Client: A tryptophan sits on a strand of my target, ribosomal silencing factor RsfS from an unclassified Candidatus Omnitrophota bacterium. How do mutations affect a nanobody against this protein?

Target: MQPKRIALLSRDAALDKKAENPVILDVGKLTSVARYFVITHGNSDRHVKAIAENIIDTAKSKHLKVYHREGLEDGRWVLLDLGNVLVHVFYRETRDFYGLERLWGDAKKV

Starting nanobody: QVQLQESGGGLVQAGGSLRLSCAASGSSISNAIVGWYRQAPGKQREFVAISVGKYTFYAGSVKGRFTISRDNAKNTVYLQMNSLEPEDTAVYYCNVYKNKEDYWGQGTQVTVSA

Here is the predicted structure of the unmutated complex.
């Protein structure tokens, strides 16, 4: 599956669990760690976990490999490595604190 | 409770290098999100570098010049700062996030002269 479709799939899976303000950033010209970042947030640690778990389950149902997952038990910043797509699910206040969107302000939004 | 102690700051000429250390005690940092932040006079504290799992992220202004690392055996976080510029002058703070709590050090002054 092409990286852009993986990013869109991840965004849609997040929205199915009512994730807030999802953004897809094309970071391919800015970093080698991924082509796209998908960034969203939930309003509690349980909500963040539910969003992240639905993204994992959706990827699995589409036979996509989840290469790495970080922070799932804590629910403050969950990072899911889907290869060329890094998904970031934050607790709401943590999203602004780390400010990944501001750091990648030159990235093209999808 | 995690207690953090920064060291390694000081005065350096432009183009020089410094290595900041942040020694943690009270709990292990091995599963923590760790980072460096800085605050220049009259400005808000700003993000410099974060380490989460195997991933590192940097502010655009320091990318390629600064490197965050950690040594879990020494329970210590580092910031290697190369090619320093006067605009890097700030108090640098270590941050550890663990168990839904943010812990901050007292800060260490870095001053870069022209």
């Amino acid at each position: 599956m092409q990286p852009k479709r993986i990013a869109l799939l991840s965004r849609d899976a997040a929205l199915d669990k009512k994730a807030e303000n999802p953004v897809i950033l094309d970071v391919g010209k800015l970093t080698s760690v991924a082509r796209y970042f998908v960034i969203t947030h939930g309003n509690s640690d349980r909500h963040v976990k539910a969003i992240a778990e639905n993204i994992i389950d959706t990827a699995k149902s589409k036979h996509l490999k989840v290469y790495h997952r970080e922070g799932l038990e804590d629910g403050r910043w969950v990072l899911l490595d889907l290869g060329n797509v890094l998904v970031h699910v934050f607790y709401r206040e943590t999203r602004d604190f780390y400010g990944l969107e501001r750091l990648w302000g030159d990235a093209k939004k999808v | 409770q995690v207690q953090l102690q920064e060291s390694g700051g000081g005065l350096v000429q432009a183009g020089g290098s410094l290595r900041l250390s942040c020694a943690a005690s009270g709990s292990s940092i091995s599963n923590a999100i760790v980072g460096w932040y800085r605050q220049a006079p009259g400005k808000q504290r700003e993000f410099v570098a974060i380490s989460v799992g195997k991933y590192t992220f940097y502010a655009g202004s320091v990318k390629g010049r600064f490197t965050i690392s950690r040594d879990n055996a020494k329970n210590t976080v580092y910031l290697q700062m190369n090619s320093l510029e006067p605009e890097d002058t700030a108090v640098y703070y270590c941050n550890v996030y663990k168990n839904k709590e943010d812990y901050w050090g007292q800060g260490t002054q870095v001053t870069v002269s022209a």

Consultant: The structures and binding effects are all computed, so they may be mistaken. Numbering runs sequentially along each chain. I give nanobody residues by position and reserve names like W77, that tryptophan, for the target.

Client: What does Y to W at position 55, in CDR2, do?

Consultant: It is predicted to strengthen binding and becomes the current lead. The starting design has no reliable pose, whereas here the tryptophan rests against the target's H68, L79, D81 and L86. Its broad ring may help anchor the loop.

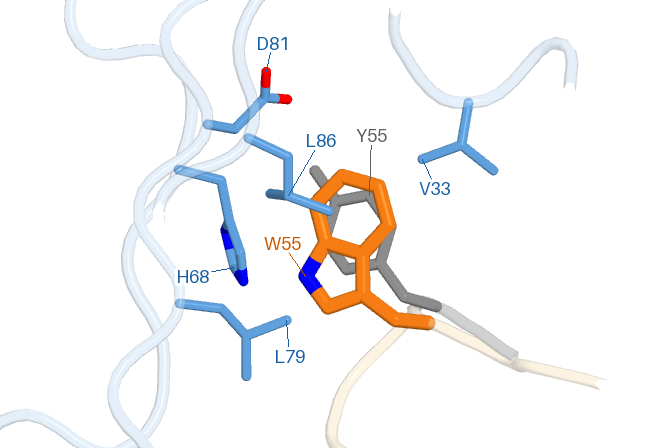
Y to W at position 55 near target H68, L79, D81 and L86, with the old side chain gray, the new orange and the target blue. These views use one predicted model apiece and draw its polar contacts as dashes; the text goes by what most predictions agree on, which may be fewer bonds.

Client: And V to Y at position 52, also in CDR2?

Consultant: This mutation is predicted to boost binding and is carried forward. Valine touches W77 and L79. Tyrosine keeps both, reaches E70 and hydrogen-bonds to the backbone of G71 and W77, so its length and polar tip probably help.

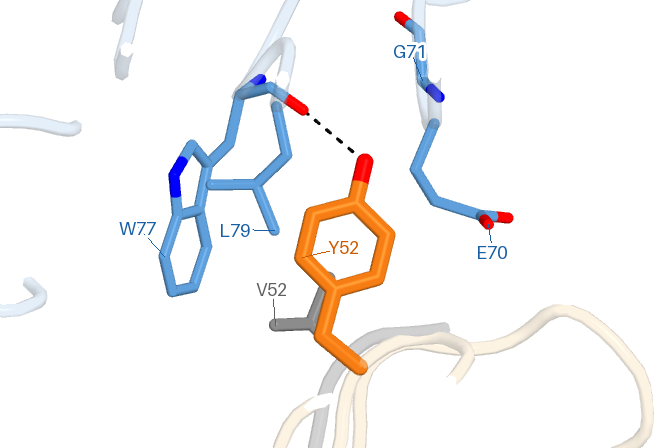
V to Y at position 52, with target E70, G71, W77 and L79.

Client: Next, Y to H at position 52 with N to Y at position 95?

Consultant: The pair is predicted to strengthen binding, making it the current lead. Histidine keeps the old contacts except the G71 bond. In CDR3, asparagine only grazes the target's F97, while tyrosine lies against F97 and Y98 and hydrogen-bonds to R76 and Y98. This trial alone cannot divide the credit.

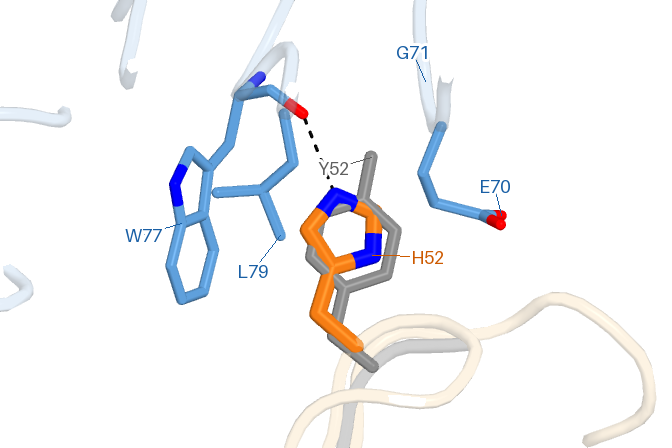
Y to H at position 52, with target E70, G71, W77 and L79.

Client: What about H to Y at position 52, F to M at position 57 and Y to F at position 58?

Consultant: Binding is predicted to stay about level, so the current lead stands. Position 52 regains the G71 bond but loses L79. Position 57 trades F37, W77, H88 and W104 for the helical L100 and L103, which 58 now brushes. Position 54 loses its salt bridge to D81. Gains and losses may cancel.

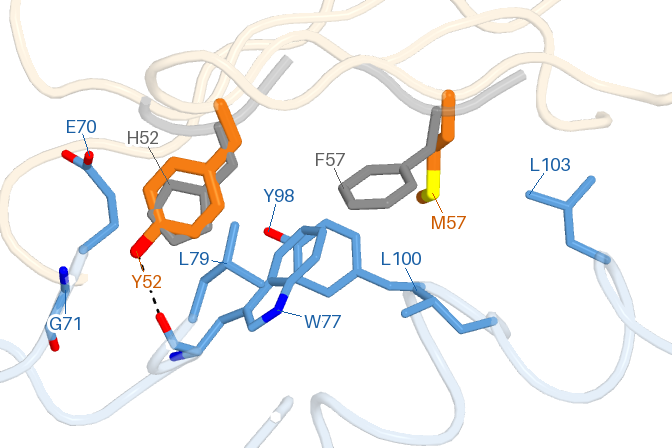
F to M at position 57 and H to Y at position 52, with target E70, G71, W77, L79, L100 and L103.

Client: Y to H at position 97, in CDR3?

Consultant: That is predicted to diminish binding. Histidine retains the hydrogen bond to D74 and contact with R76, but no longer nestles against D74. The smaller ring probably covers this loop less well.

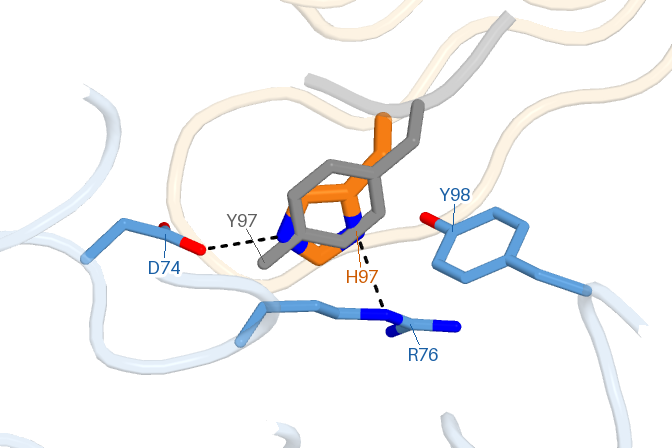
Y to H at position 97, with target D74, R76 and Y98.

Client: I to V at position 33, in CDR1?

Consultant: The predicted binding hardly changes, and isoleucine stays. Valine keeps W77 but loses Y98, and position 95 loses its bond to R76, so neither lost contact seems essential.

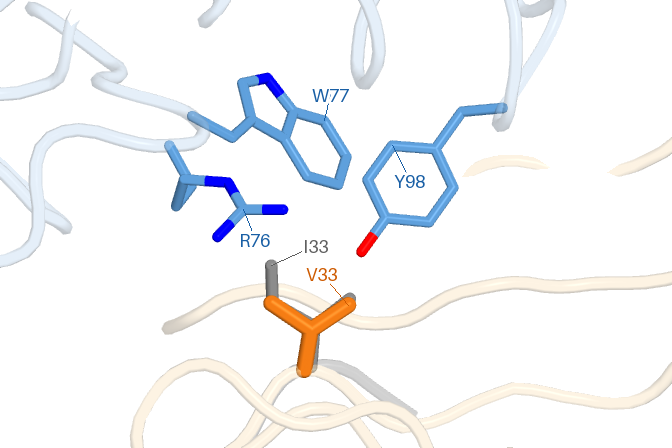
I to V at position 33, with target R76, W77 and Y98.

Client: H to L at position 52 together with Y to H at position 97?

Consultant: They are predicted to weaken binding sharply. Leucine still touches E70, W77 and L79, but cannot hydrogen-bond to the W77 backbone. Histidine at 97 bonds to D74 and R76 and costs less alone, suggesting that leucine adds to the damage.

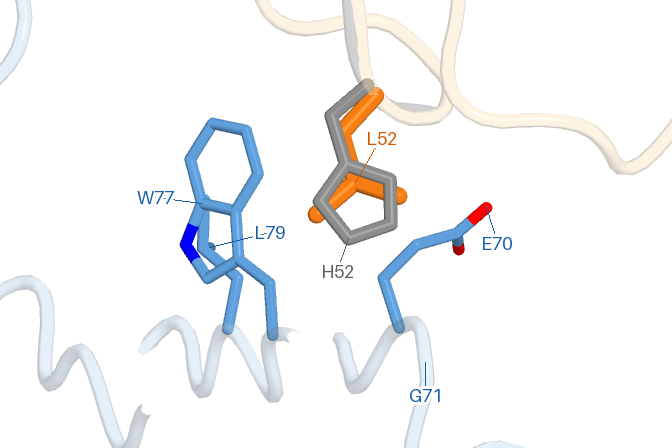
H to L at position 52, with target E70, G71, W77 and L79.

Client: I to R at position 33, H to T at position 52 and W to F at position 55?

Consultant: This trial is predicted to diminish binding greatly. Arginine gives up Y98 for a salt bridge to E70 and a bond to the W77 backbone. Threonine bonds to E70 instead of that backbone, and phenylalanine loses H68 and L79 while gaining the target's V33. The new polar contacts apparently cannot compensate.

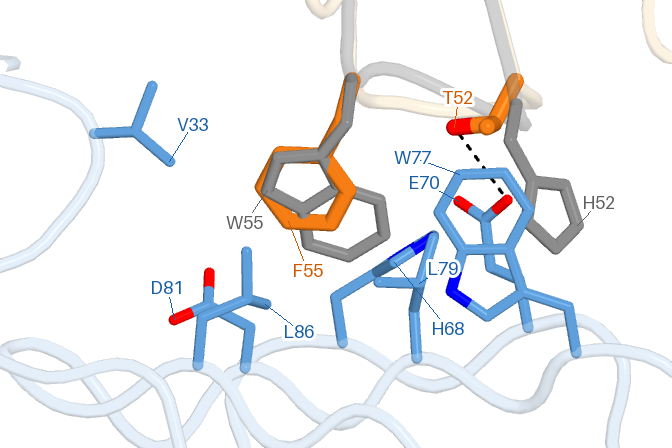
W to F at position 55 and H to T at position 52, with target V33, H68, E70, W77 and L79.

Client: Y to F at position 58 by itself?

Consultant: It is predicted to leave binding much as it is, and is not kept. Tyrosine has no stable contact and phenylalanine only skims L103, so the hydroxyl seems unimportant.

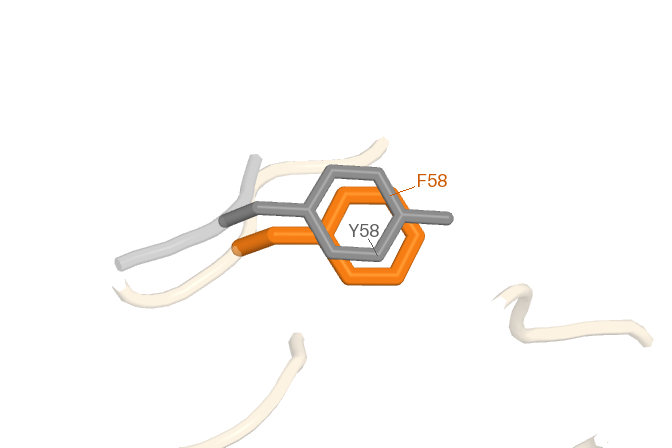
Y to F at position 58, with no target residue near enough to draw.

Client: I to P at position 33, I to T at position 50 and A to L at position 59?

Consultant: Together they are predicted to weaken binding severely, and no dependable pose remains. Both isoleucines lie against W77 and Y98 in the current lead, while 59 is marginal to L103. Disturbing that hydrophobic cover is a plausible cause.

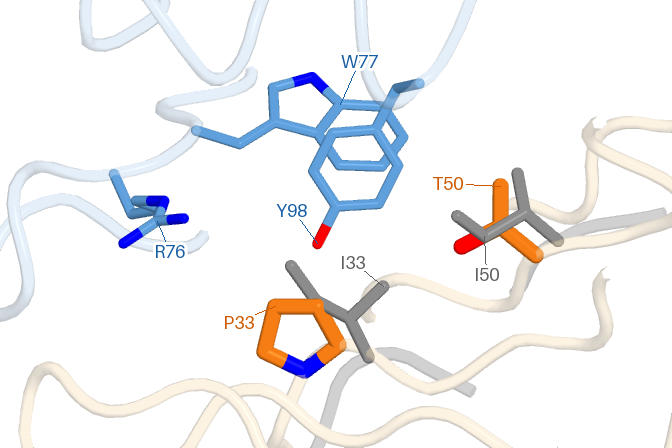
I to P at position 33 and I to T at position 50, with target R76, W77 and Y98.

Client: G to Y at position 53, Y to F at position 97 and D to E at position 102?

Consultant: These are predicted to diminish binding steeply, leaving the pose uncertain. Tyrosine adds bulk where glycine just reaches E70, phenylalanine lacks the hydroxyl to bond with D74, and glutamate lengthens the salt-bridge partner of R76. Any could be responsible.

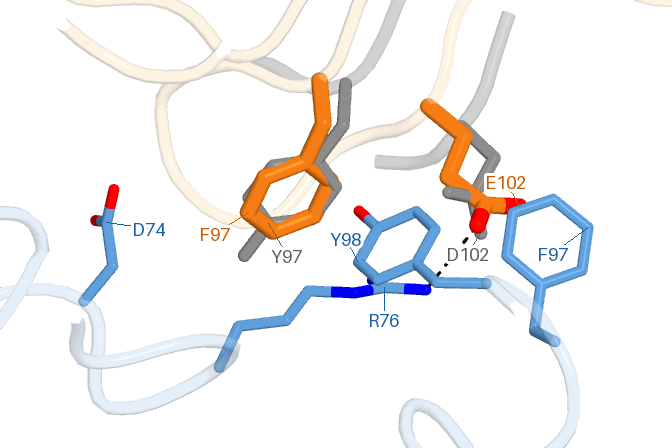
Y to F at position 97 and D to E at position 102, with target D74, R76, F97 and Y98.

Client: I to Q at position 50, F to M at position 57 and D to T at position 102?

Consultant: The combination is predicted to weaken binding drastically, with no trustworthy pose. Methionine is tolerated in an earlier trial, so I suspect the polar glutamine beside W77 and Y98, or the lost charge opposite R76.

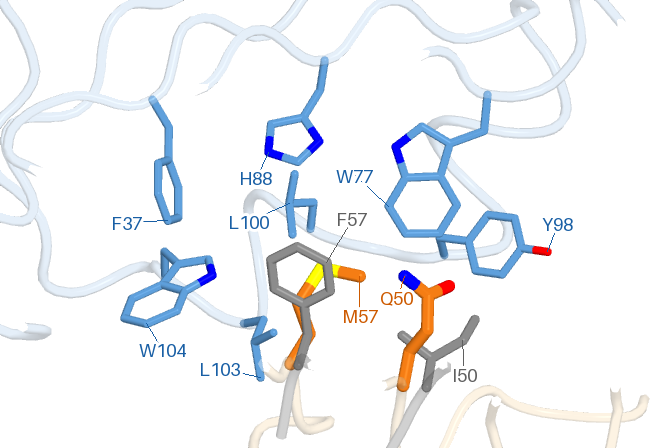
F to M at position 57 and I to Q at position 50, with target F37, W77, Y98 and W104.

Client: W to L at position 55?

Consultant: Here it is predicted to diminish binding. Leucine keeps L79 but loses H68, D81 and L86, and its neighbours shed contacts too. It probably fills this space less well.

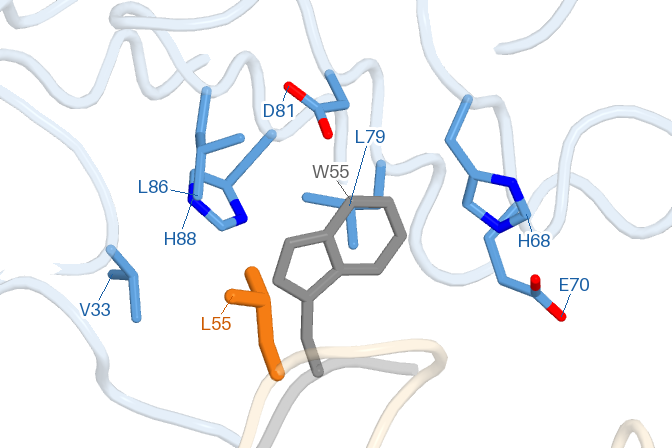
W to L at position 55, with target H68, L79, D81 and L86.

Client: H to F at position 52, K to L at position 54 and D to F at position 102?

Consultant: This set is predicted to weaken binding heavily, and the pose becomes unreliable. The hydrophobic replacements cannot make the bond to the W77 backbone or the salt bridges to D81 and R76, though the individual costs are unknown.

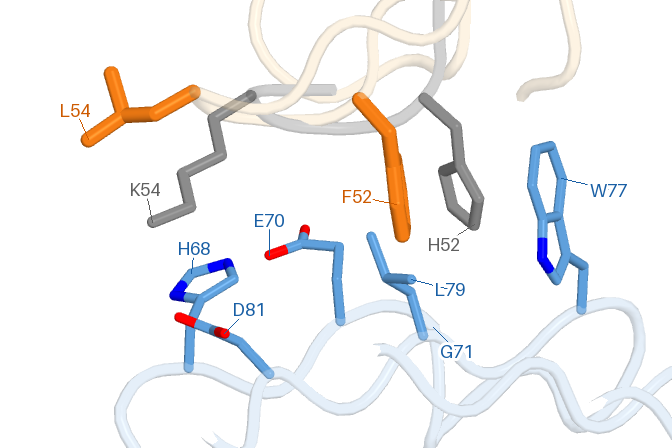
H to F at position 52 and K to L at position 54, with target H68, E70, W77 and D81.

Client: Y to N at position 95?

Consultant: The reversal is predicted to diminish binding. Asparagine hardly reaches the target's F97 and loses R76 and Y98. This isolates position 95 and supports a real contribution from tyrosine in the model.

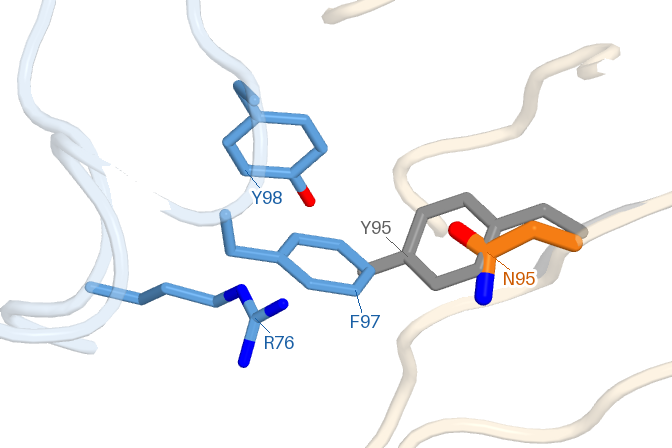
Y to N at position 95, with target R76, F97 and Y98.

Client: H to Y at position 52, W to L at position 55 and F to M at position 57?

Consultant: The trio is predicted to boost binding and becomes the current lead. Tyrosine adds the G71 bond, leucine leaves its predecessor's partners for W77, and methionine swaps F37, W77 and H88 for L100 and L103 while keeping W104. Leucine is unfavorable alone, and the other two bring no gain in their earlier trial together, so the three probably depend on one another.

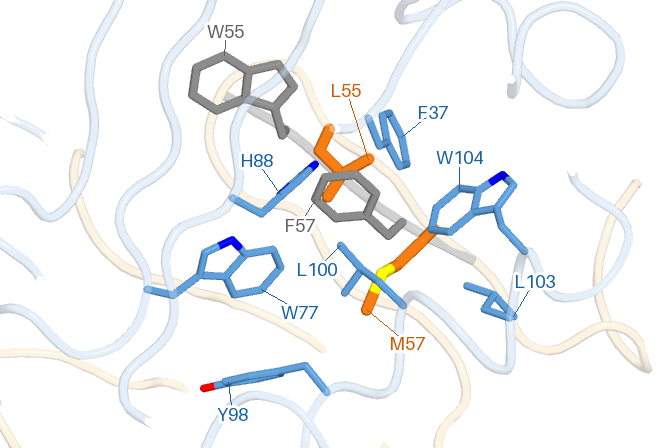
F to M at position 57 and W to L at position 55, with target F37, W77, L100, L103 and W104.

Client: Y to I at position 52, L to Y at position 55 and Y to W at position 97?

Consultant: They are predicted to weaken binding greatly, with no credible pose. Isoleucine cannot make the bonds to the G71 and W77 backbone, and larger side chains may fit poorly beside W77 and D74.

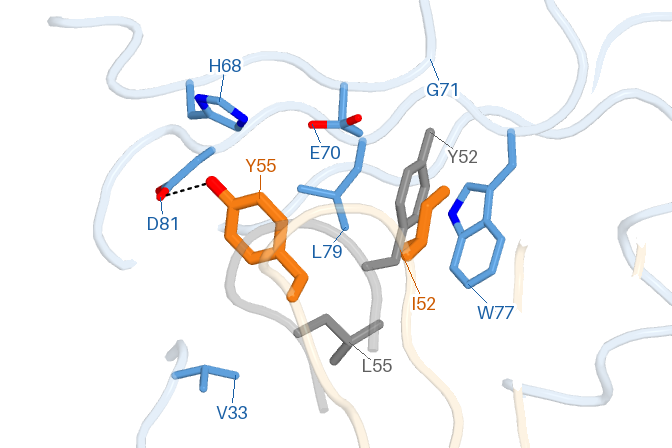
L to Y at position 55 and Y to I at position 52, with target E70, G71, W77 and L79.

Client: V to A at position 34, in CDR1, with Y to I at position 52?

Consultant: This pair is predicted to diminish binding sharply. Isoleucine still touches E70, W77 and L79, but both backbone bonds vanish, as does the bond from position 97 to D74. Position 34 has no stable contact either way, which points to 52, although alanine could disturb the nanobody's core.

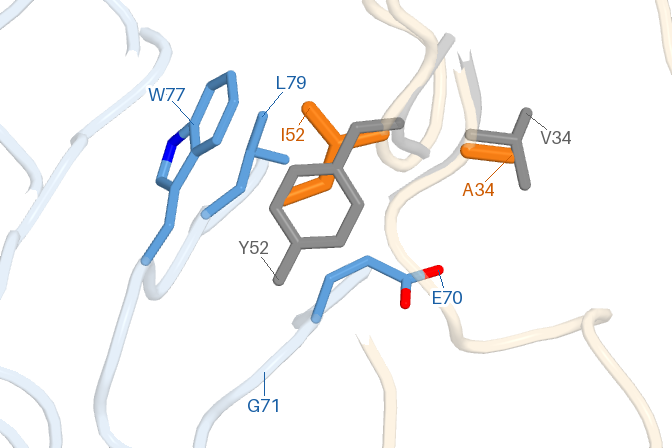
Y to I at position 52 and V to A at position 34, with target E70, G71, W77 and L79.

Client: Which design is best overall?

Consultant: The one with tyrosine at 52 and 95, leucine at 55 and methionine at 57. It has a confident modelled interface and is predicted to bind far better than the start.

Final nanobody: QVQLQESGGGLVQAGGSLRLSCAASGSSISNAIVGWYRQAPGKQREFVAISYGKLTMYAGSVKGRFTISRDNAKNTVYLQMNSLEPEDTAVYYCYVYKNKEDYWGQGTQVTVSA

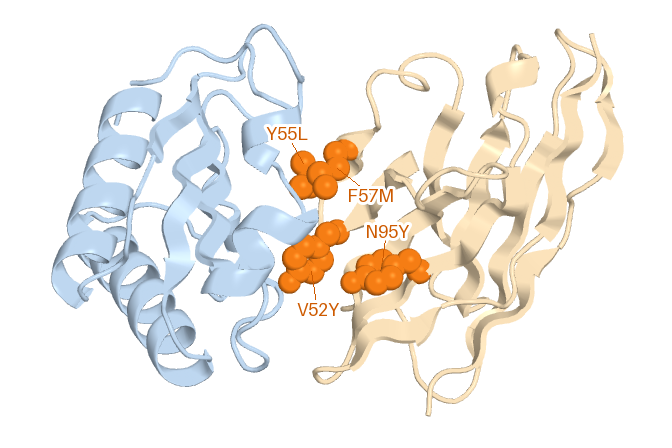
The final complex, target pale blue and nanobody pale orange, with changed side chains as orange spheres.

Client: So what does this target want?

Consultant: The predictions favor hydrophobic cover for W77 and Y98 from nanobody positions 33, 50 and 55, and a hydrogen-bonding ring at 52 that reaches the W77 backbone. They favor tyrosine at 95 against Y98 and at 97 against D74 and R76. Methionine at 57 suits L100, L103 and W104 when accompanied by tyrosine at 52 and leucine at 55. Lysines at 54 and 100 and aspartate at 102 complement D81, D45 and R76, though none is tested alone.

They argue against purely hydrophobic replacements at 52, shrinking 95 or 97, and shrinking 55 in isolation. Polar residues at 50 and loss of charge at 54 or 102 also look risky, but that evidence comes only from combined mutations.